Editing a minibinder against an archaeal universal stress protein

The target is a universal stress protein from Archaea, possibly a single domain of it. Its site combines a strand running through residues 139 to 142, a neighboring helix and the start of the chain.

Target sequence: MFERILIAMDKSEQSKRAAKKGVWLAKNNNASVIGVHVLDVDELDIMDVGSEEVALLKKEQRERGELALKYLEGLVKKEGLRYEKILTEGVPEKTILEVARNHSVDLIVLGTHGRKGIASLLDPELSDEIVKESPDCPIMVVP

Starting binder, 81 residues: DIVRRRFRLRGDDEEVDVEIRPISEDTIMVRIFDDDDFPVYIYFRRNPDFNADSLEFLIEAYAEDDGFEDRRRRRRRRRRR

In silico complex, binder last:
């Protein structure tokens, strides 16, 4: 049913729950997994400045993202499935959708950020952005 | 139109509620939850090729805690009377 599953990762417990459900689906479909972590440019509060403080913050965010993707890698490779990781900068919702389109994924699995949990996805302004721009595949949100 | 269904999980007495609602002209949202777990939300574009088998499979994925942990541990804390 699914052949290529995108799983968006961060270090949150919600993201880890999402990863487990996504890998279960991949195992039962022998699907490949694309793990994505987006360094949120708005969260970094950057104006494209190259200051040393911003560079250190980006390094910390990258390290956390790599740990999250390594957690997912462990789950995926334990099941003998193909894994590709993508760590990049951008607006998370838009970037996830761009990666999904570029890789022809057939399922997107998201965790929710604690402060922006499922309530913010039900916000008409936020839910409209990610759902309206999604590819023709389901998006599974695990809080 | 909001459609509500209840599904019995395979091999257990646990049931999950499923709510299906339109959220826009071209998108439906499926909410899957039970009394003690966080809900899962699945967003589908209205698509002639979408079928009930995909939805049922995703509901079964909700029922698997993490695929790597014992779901029975969580269910032993709940009572179905």
């Amino acid at each position: 049913m699914f052949e290529r599953i995108l799983i968006a990762m961060d270090k949150s417990e919600q993201s880890k729950r999402a990863a487990k459900k996504g890998v279960w689906l991949a195992k039962n479909n022998n699907a490949s997994v694309i793990g994505v972590h987006v360094l949120d440019v708005d969260e970094l509060d950057i104006m494209d400045v190259g200051s040393e403080e911003v560079a250190l913050l980006k390094k910390e965010q990258r390290e956390r993202g790599e740990l999250a993707l390594k957690y997912l890698e462990g789950l995926v490779k334990k099941e003998g499935l193909r894994y590709e990781k993508i760590l990049t900068e951008g607006v998370p919702e838009k970037t996830i959708l761009e990666v999904a389109r570029n890789h022809s994924v057939d399922l997107i699995v998201l965790g929710t950020h604690g402060r922006k949990g499922i309530a913010s996805l039900l916000d008409p302004e936020l839910s409209d952005e990610i759902v309206k721009e999604s590819p023709d595949c389901p998006i599974m949100v695990v809080p | 139109d909001i459609v509500r269904r209840r599904f019995r999980l395979r091999g257990d007495d646990e049931e999950v509620d499923v709510e299906i609602r339109p959220i826009s002209e071209d998108t439906i949202m499926v909410r899957i939850f039970d009394d003690d777990d966080f809900p899962v939300y699945i967003y589908f574009r209205r698509n002639p090729d979408f079928n009930a088998d995909s939805l049922e499979f995703l509901i079964e994925a909700y029922a698997e805690d993490d695929g790597f942990e014992d779901r029975r541990r969580r269910r032993r804390r709940r009572r179905r009377r």

In the starting model, the binder's fourth strand pairs with the target's strand, while the binder's first helix lies against target F2, W24 and L25. All structures and outcomes here are computed, and none is measured. Each variant is made from the best design so far, called the template, and compared with it. Edits always refer to the binder.

With Y41F/E60K, the binder is predicted to grip the target worse. In the template, Y41 makes a backbone hydrogen bond with target V141, and E60 rests against target W24. Phenylalanine drops a hydroxyl and lysine reverses a charge, but the variant's placement is too uncertain to show which matters.

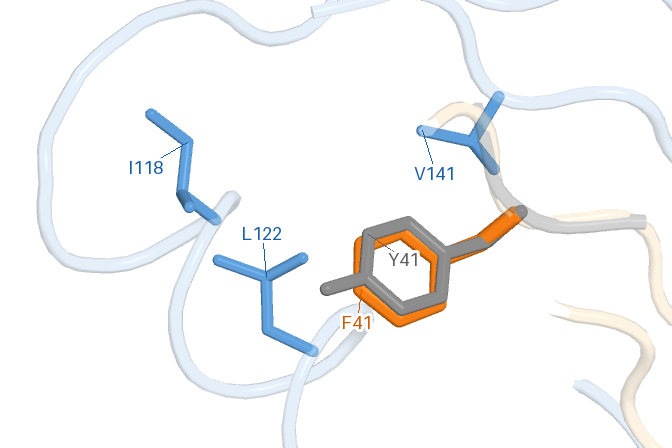
Y41F near target I118, L122 and V141, with the old side chain gray, the new one orange and target residues blue. These views use one predicted model apiece and draw its polar contacts as dashes; a bond that most other predictions lack is treated as absent in the text.

In simulations of the complex, V40L/R45L is predicted to bind far less favorably than the template. V40 sits against target M140 and V142, and R45 hydrogen-bonds to the backbone of target K132. A leucine side chain cannot supply that bond, and extra bulk at 40 may fit poorly. Both are inferences, since no reliable pose emerges.

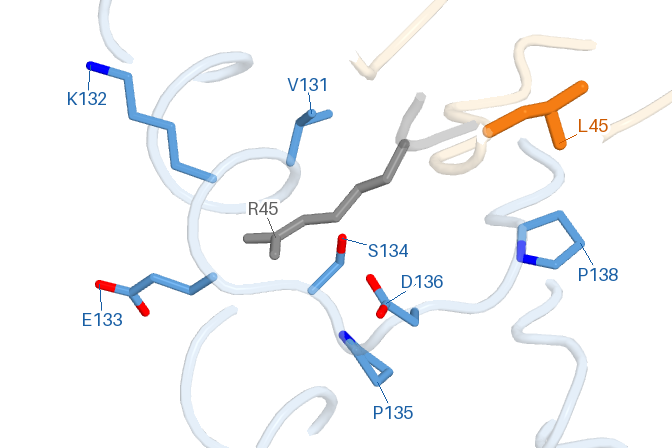
R45L, with the variant laid onto the earlier design's pose, beside target V131 through D136 and P138.

The V40Q/E64F/F68Y change decreases predicted affinity. Glutamine puts a polar group where valine meets nonpolar target M140 and V142. E64 had touched target W24, while F68 had no consistent partner. The model again cannot place the binder firmly, so the cause stays open.

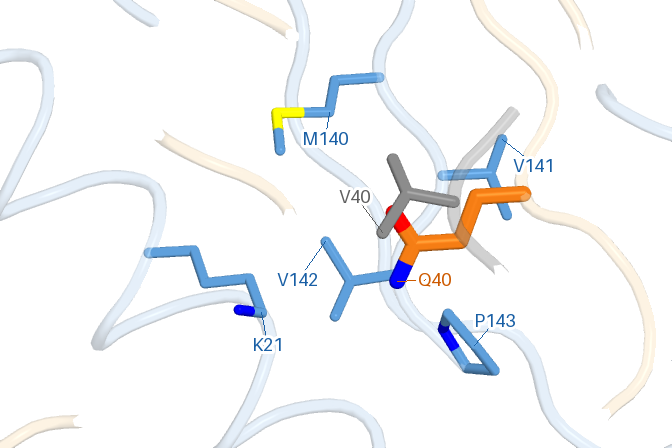
V40Q near target K21, M140, V141, V142 and P143.

Benchmarked against the template, F38M/P39M ranks lower for predicted binding. In this binder loop, F38 leans on target P143 and P39 just grazes it. Flexible methionines replace an aromatic ring and a rigid proline, which may loosen the approach to the strand, though the new pose is too doubtful to check.

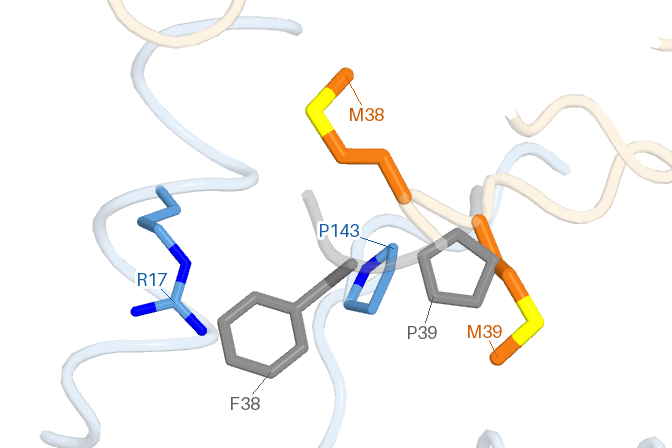
F38M and P39M near target R17 and P143.

With S54E/D65T, the binder is expected to grip the target far better. S54 only brushed target M1, whereas the longer E54 lies against target F2. D65 had no stable contact, but T65 nestles among target K20, K21 and W24 and hydrogen-bonds to K21. Threonine's methyl and hydroxyl plausibly suit this partly nonpolar, partly polar patch. Binder L58 also picks up target M140. The edits share the credit and both enter the template.

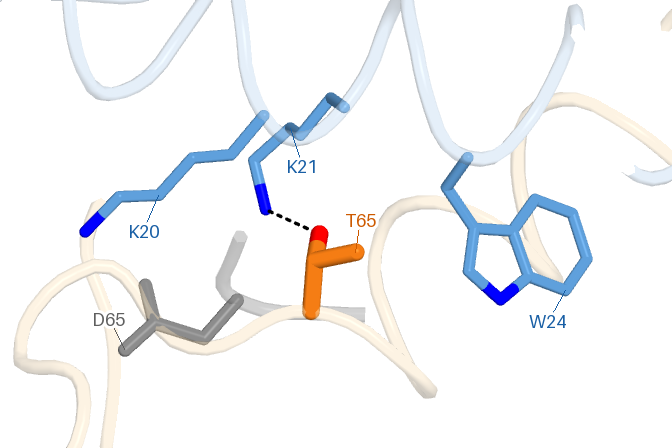
D65T beside target K20, K21 and W24.

In simulations, G11R/F57E/Y62A is predicted to bind more favorably than the template. By this stage F57 rests on target W24. Its replacement, E57, meets target M1 and L25 and hydrogen-bonds to N29, so a polar tip seems to suit this edge of the site. A62 makes a backbone hydrogen bond to target K21, which Y62 only skimmed. R11 lightly touches target W24, where glycine had no regular contact. No single edit can be credited, and all three are carried forward.

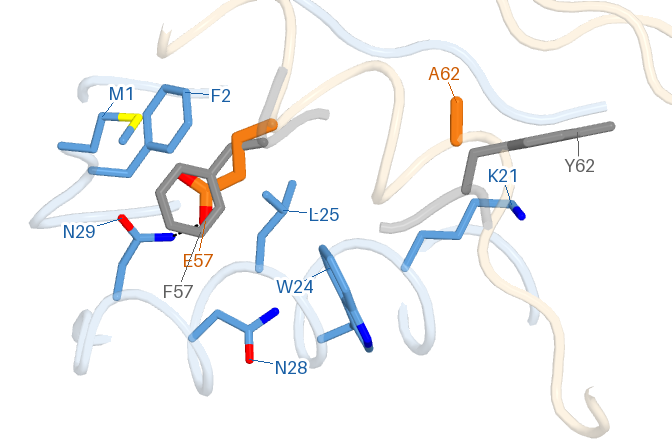
F57E and Y62A near target M1, F2, K21, W24, L25, N28 and N29.

The I23R/A61L change sharply decreases modelled affinity. Residue 23 is marginal before and after, grazing target P124. A61 fits against target W24 and L25, while leucine reaches toward N28 and the binder shifts. Binder E54 loses target F2, E57 loses L25 and F38 loses P143. The larger side chain may be propping the helix out of position.

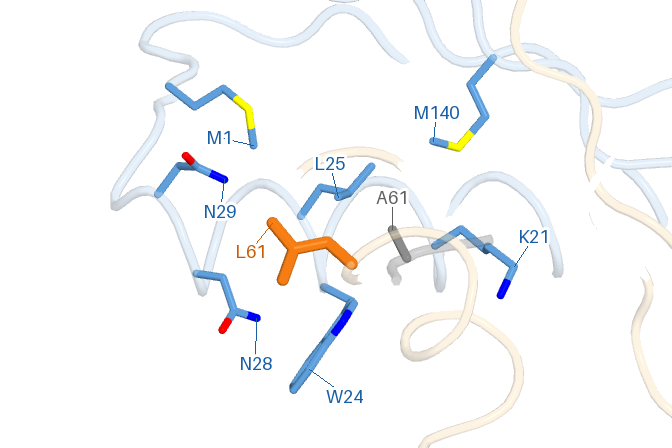
A61L among target M1, K21, W24, L25, N28, N29 and M140.

Set against the template, Y43L/E57K/A61E ranks far lower for predicted binding. L43 keeps the backbone bond to target I139 but gives up the tyrosine's contacts with L122 and V141. K57 loses target L25 and the hydrogen bond to N29. E61 takes up a bond to N29 but leaves W24, and the pose moves. Any of these losses could contribute.

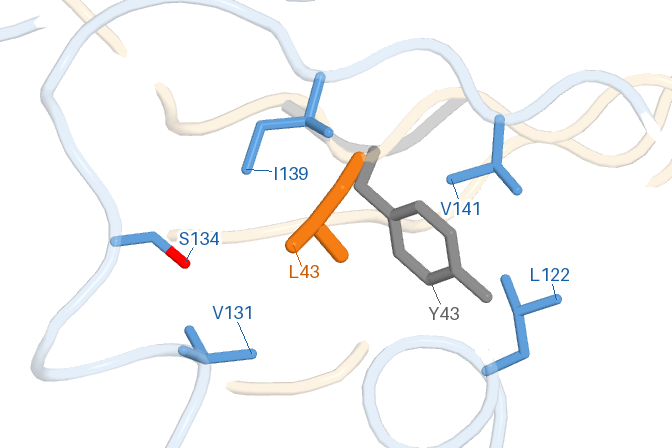
Y43L near target L122, V131, S134, I139 and V141.

With T27I/M29E/F44I, the binder is predicted to grip the target better. Positions 27 and 29, on the binder's third strand, have no lasting target contact in either this variant or the template. I44 makes lighter contact with target P138 than F44 did. The contacts do not explain the gain, which might arise within the binder's own sheet. All three edits join the template.

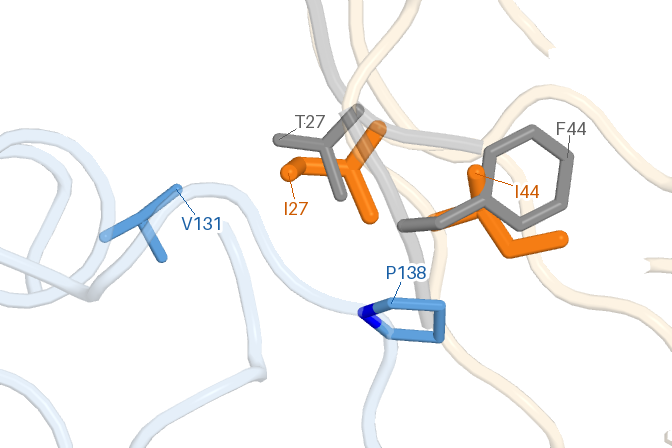
F44I and T27I near target V131 and P138.

Simulated with the target, P39V/L58I is expected to bind less favorably than the template. Valine grazes target P143 much as proline did. I58 keeps leucine's partners, the nonpolar cluster of target F2, L107, P138 and M140, but binder I42 loses M140. Isoleucine branches closer to the backbone and favors helices less, so it may subtly disturb the fit.

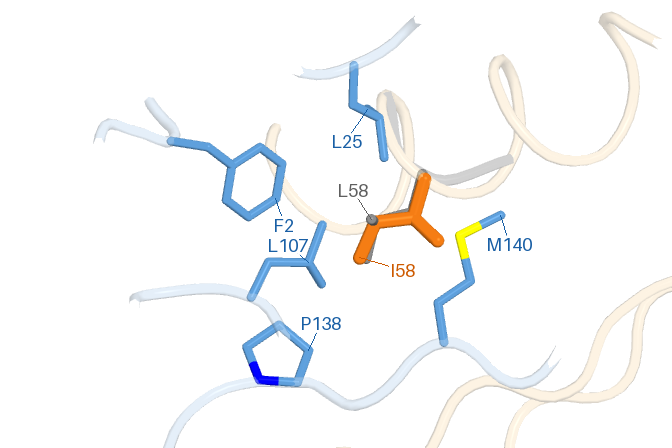
L58I among target F2, L25, L107, P138 and M140.

The P22Q/D53E change leaves predicted affinity about the same. Position 22 stays off the interface, and the longer acid at 53 gains only a faint touch on target M1. Such peripheral changes seem to matter little, and the template is kept.

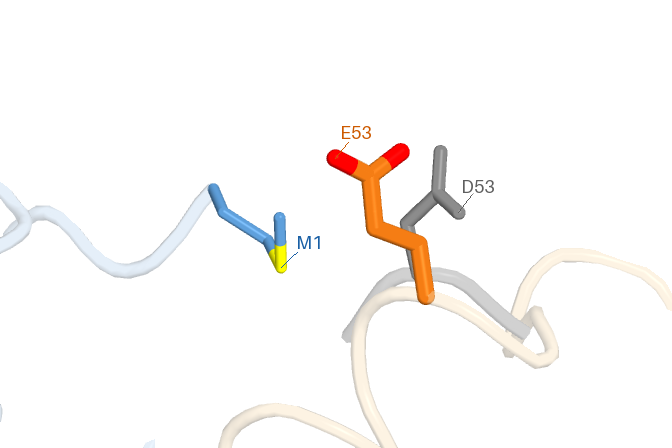
D53E beside target M1.

Compared with the template, I42W/A61M ranks far lower for computed binding. I42 touches target M140, and tryptophan extends to L107 and P138 as well. M61 trades target W24 for M1 and F2 while keeping L25. Yet the binder shifts, and its F38, E54 and E57 lose target P143, F2 and L25, respectively. The added bulk appears to win local contacts at the expense of the overall fit.

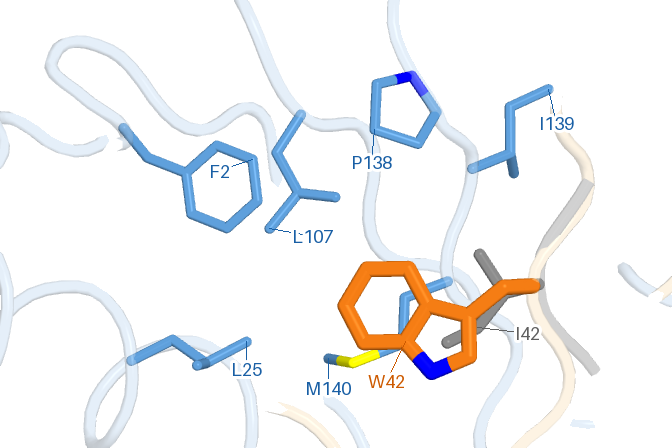
I42W near target F2, L25, L107, P138, I139 and M140.

With E19D/L58I/A63F, the binder is expected to grip the target worse. Position 19 remains away from the target, and F63 loses alanine's faint contact with target K21. I58 lets go of target P138, and binder I42 again loses M140. Binder R21 also comes close to target R115, a possibly repulsive pairing of positive charges.

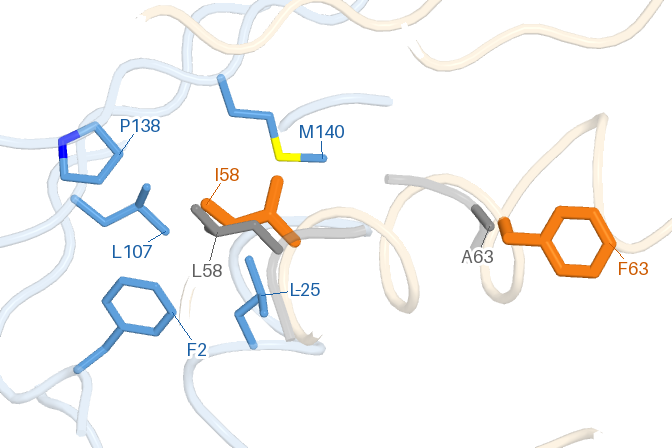
L58I and A63F, with target F2, L25, L107, P138 and M140.

In simulations, Y43I/A61W is predicted to bind far less favorably than the template. I43 retains target L122 and the backbone bond to I139, but loses V141. W61 spreads beyond alanine's partners to target F2, N28 and N29. The pose shifts, binder V40 and I42 both lose target M140, and E54 loses F2. Contacts around the large ring apparently cannot make up for a displaced strand.

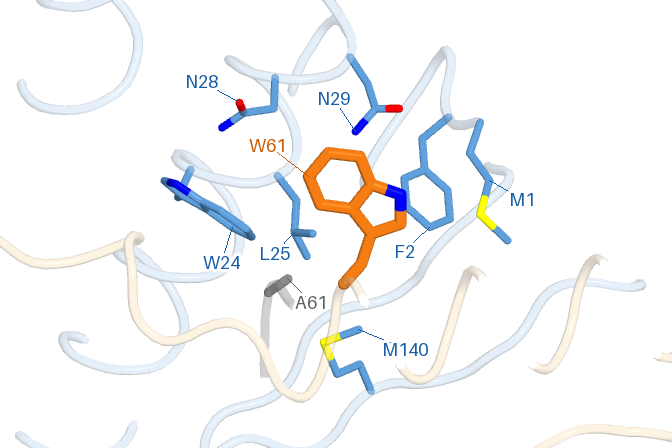
A61W among target M1, F2, W24, L25, N28, N29 and M140.

The Y41M/A61N/D66E change greatly decreases predicted affinity. M41 keeps the backbone bond to target V141 and adds side-chain contact with V141 and R115. N61 holds target L25 but loses W24, and E66 leaves target K20 for a glancing touch on W24. Binder E54 loses target F2, and E57 loses both L25 and N29. Even a modest polar residue may be too much at 61, though the other edits could contribute.

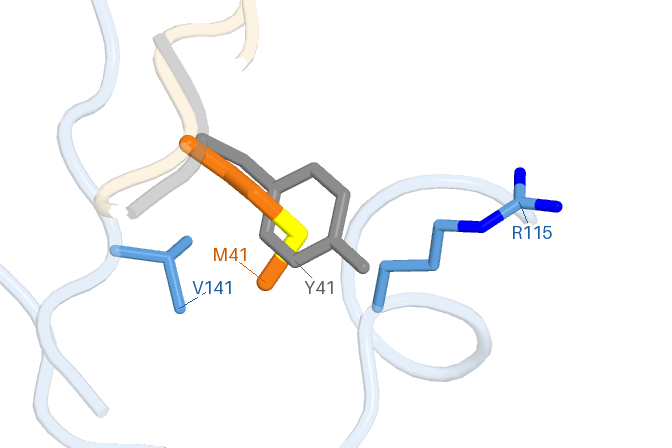
Y41M beside target R115 and V141.

Benchmarked against the template, L58I/D66S ranks lower for predicted binding. I58 loses target L107, and the smaller S66 only brushes target K20, without aspartate's complementary charge. Binder R45 gains a hydrogen bond to the backbone of target P135, but I42 loses M140, as in every variant carrying L58I. That recurrence suggests leucine's shape matters, although the edit never appears alone.

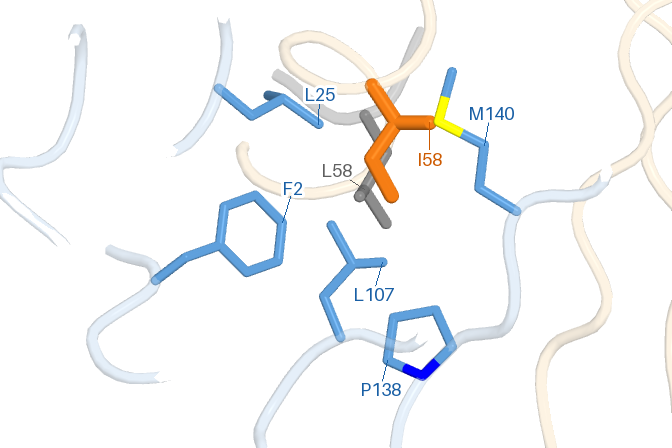
L58I with target F2, L25, L107, P138 and M140.

The best design overall carries G11R/T27I/M29E/F44I/S54E/F57E/Y62A/D65T. It is predicted to bind far better than the starting binder, and its interface is modelled with confidence.

Final sequence: DIVRRRFRLRRDDEEVDVEIRPISEDIIEVRIFDDDDFPVYIYIRRNPDFNADELEELIEAAAETDGFEDRRRRRRRRRRR

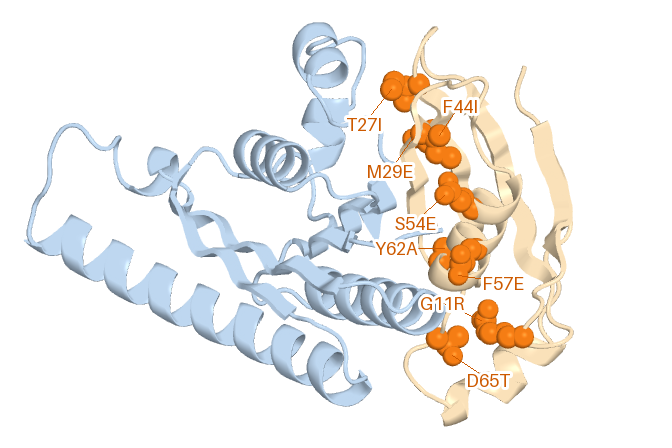
The final complex, with the target pale blue, the binder pale orange and side chains that differ from the start as orange spheres.

The predictions favor a binder that pairs a strand with the target's strand and seats a helix closely beside it. Binder Y41 and Y43 make the backbone bonds to target V141 and I139, and the ring of Y43 covers L122 and V141. Moderate nonpolar side chains, V40 and I42, meet target M140. At the strand's ends, binder F38 rests on target P143 and R45 forms a salt bridge with target D136.

On the helix, the models prefer leucine at 58 for the target's F2, L107, P138 and M140 cluster, and alanine at 61 against target W24 and L25. Around that core, they favor polar residues. Binder E54 reaches target M1 and F2, E57 bonds to N29, E60 and E64 flank W24, and D66 meets K20. A small residue at 62 accompanies a backbone bond to target K21. T65 belongs to the largest predicted gain, though its contacts do not persist in the final model.

The clearest thing to avoid is enlarging position 61, since every variant that does so fares far worse in prediction, whether the replacement is polar or nonpolar. Isoleucine at 58, aliphatic replacements for Y43 and extra bulk at 40 or 42 also look unfavorable. All of these come with other edits, so they are patterns rather than isolated effects. The predictions consistently disfavor bulky additions that gain local contacts while shifting the rest of the binder.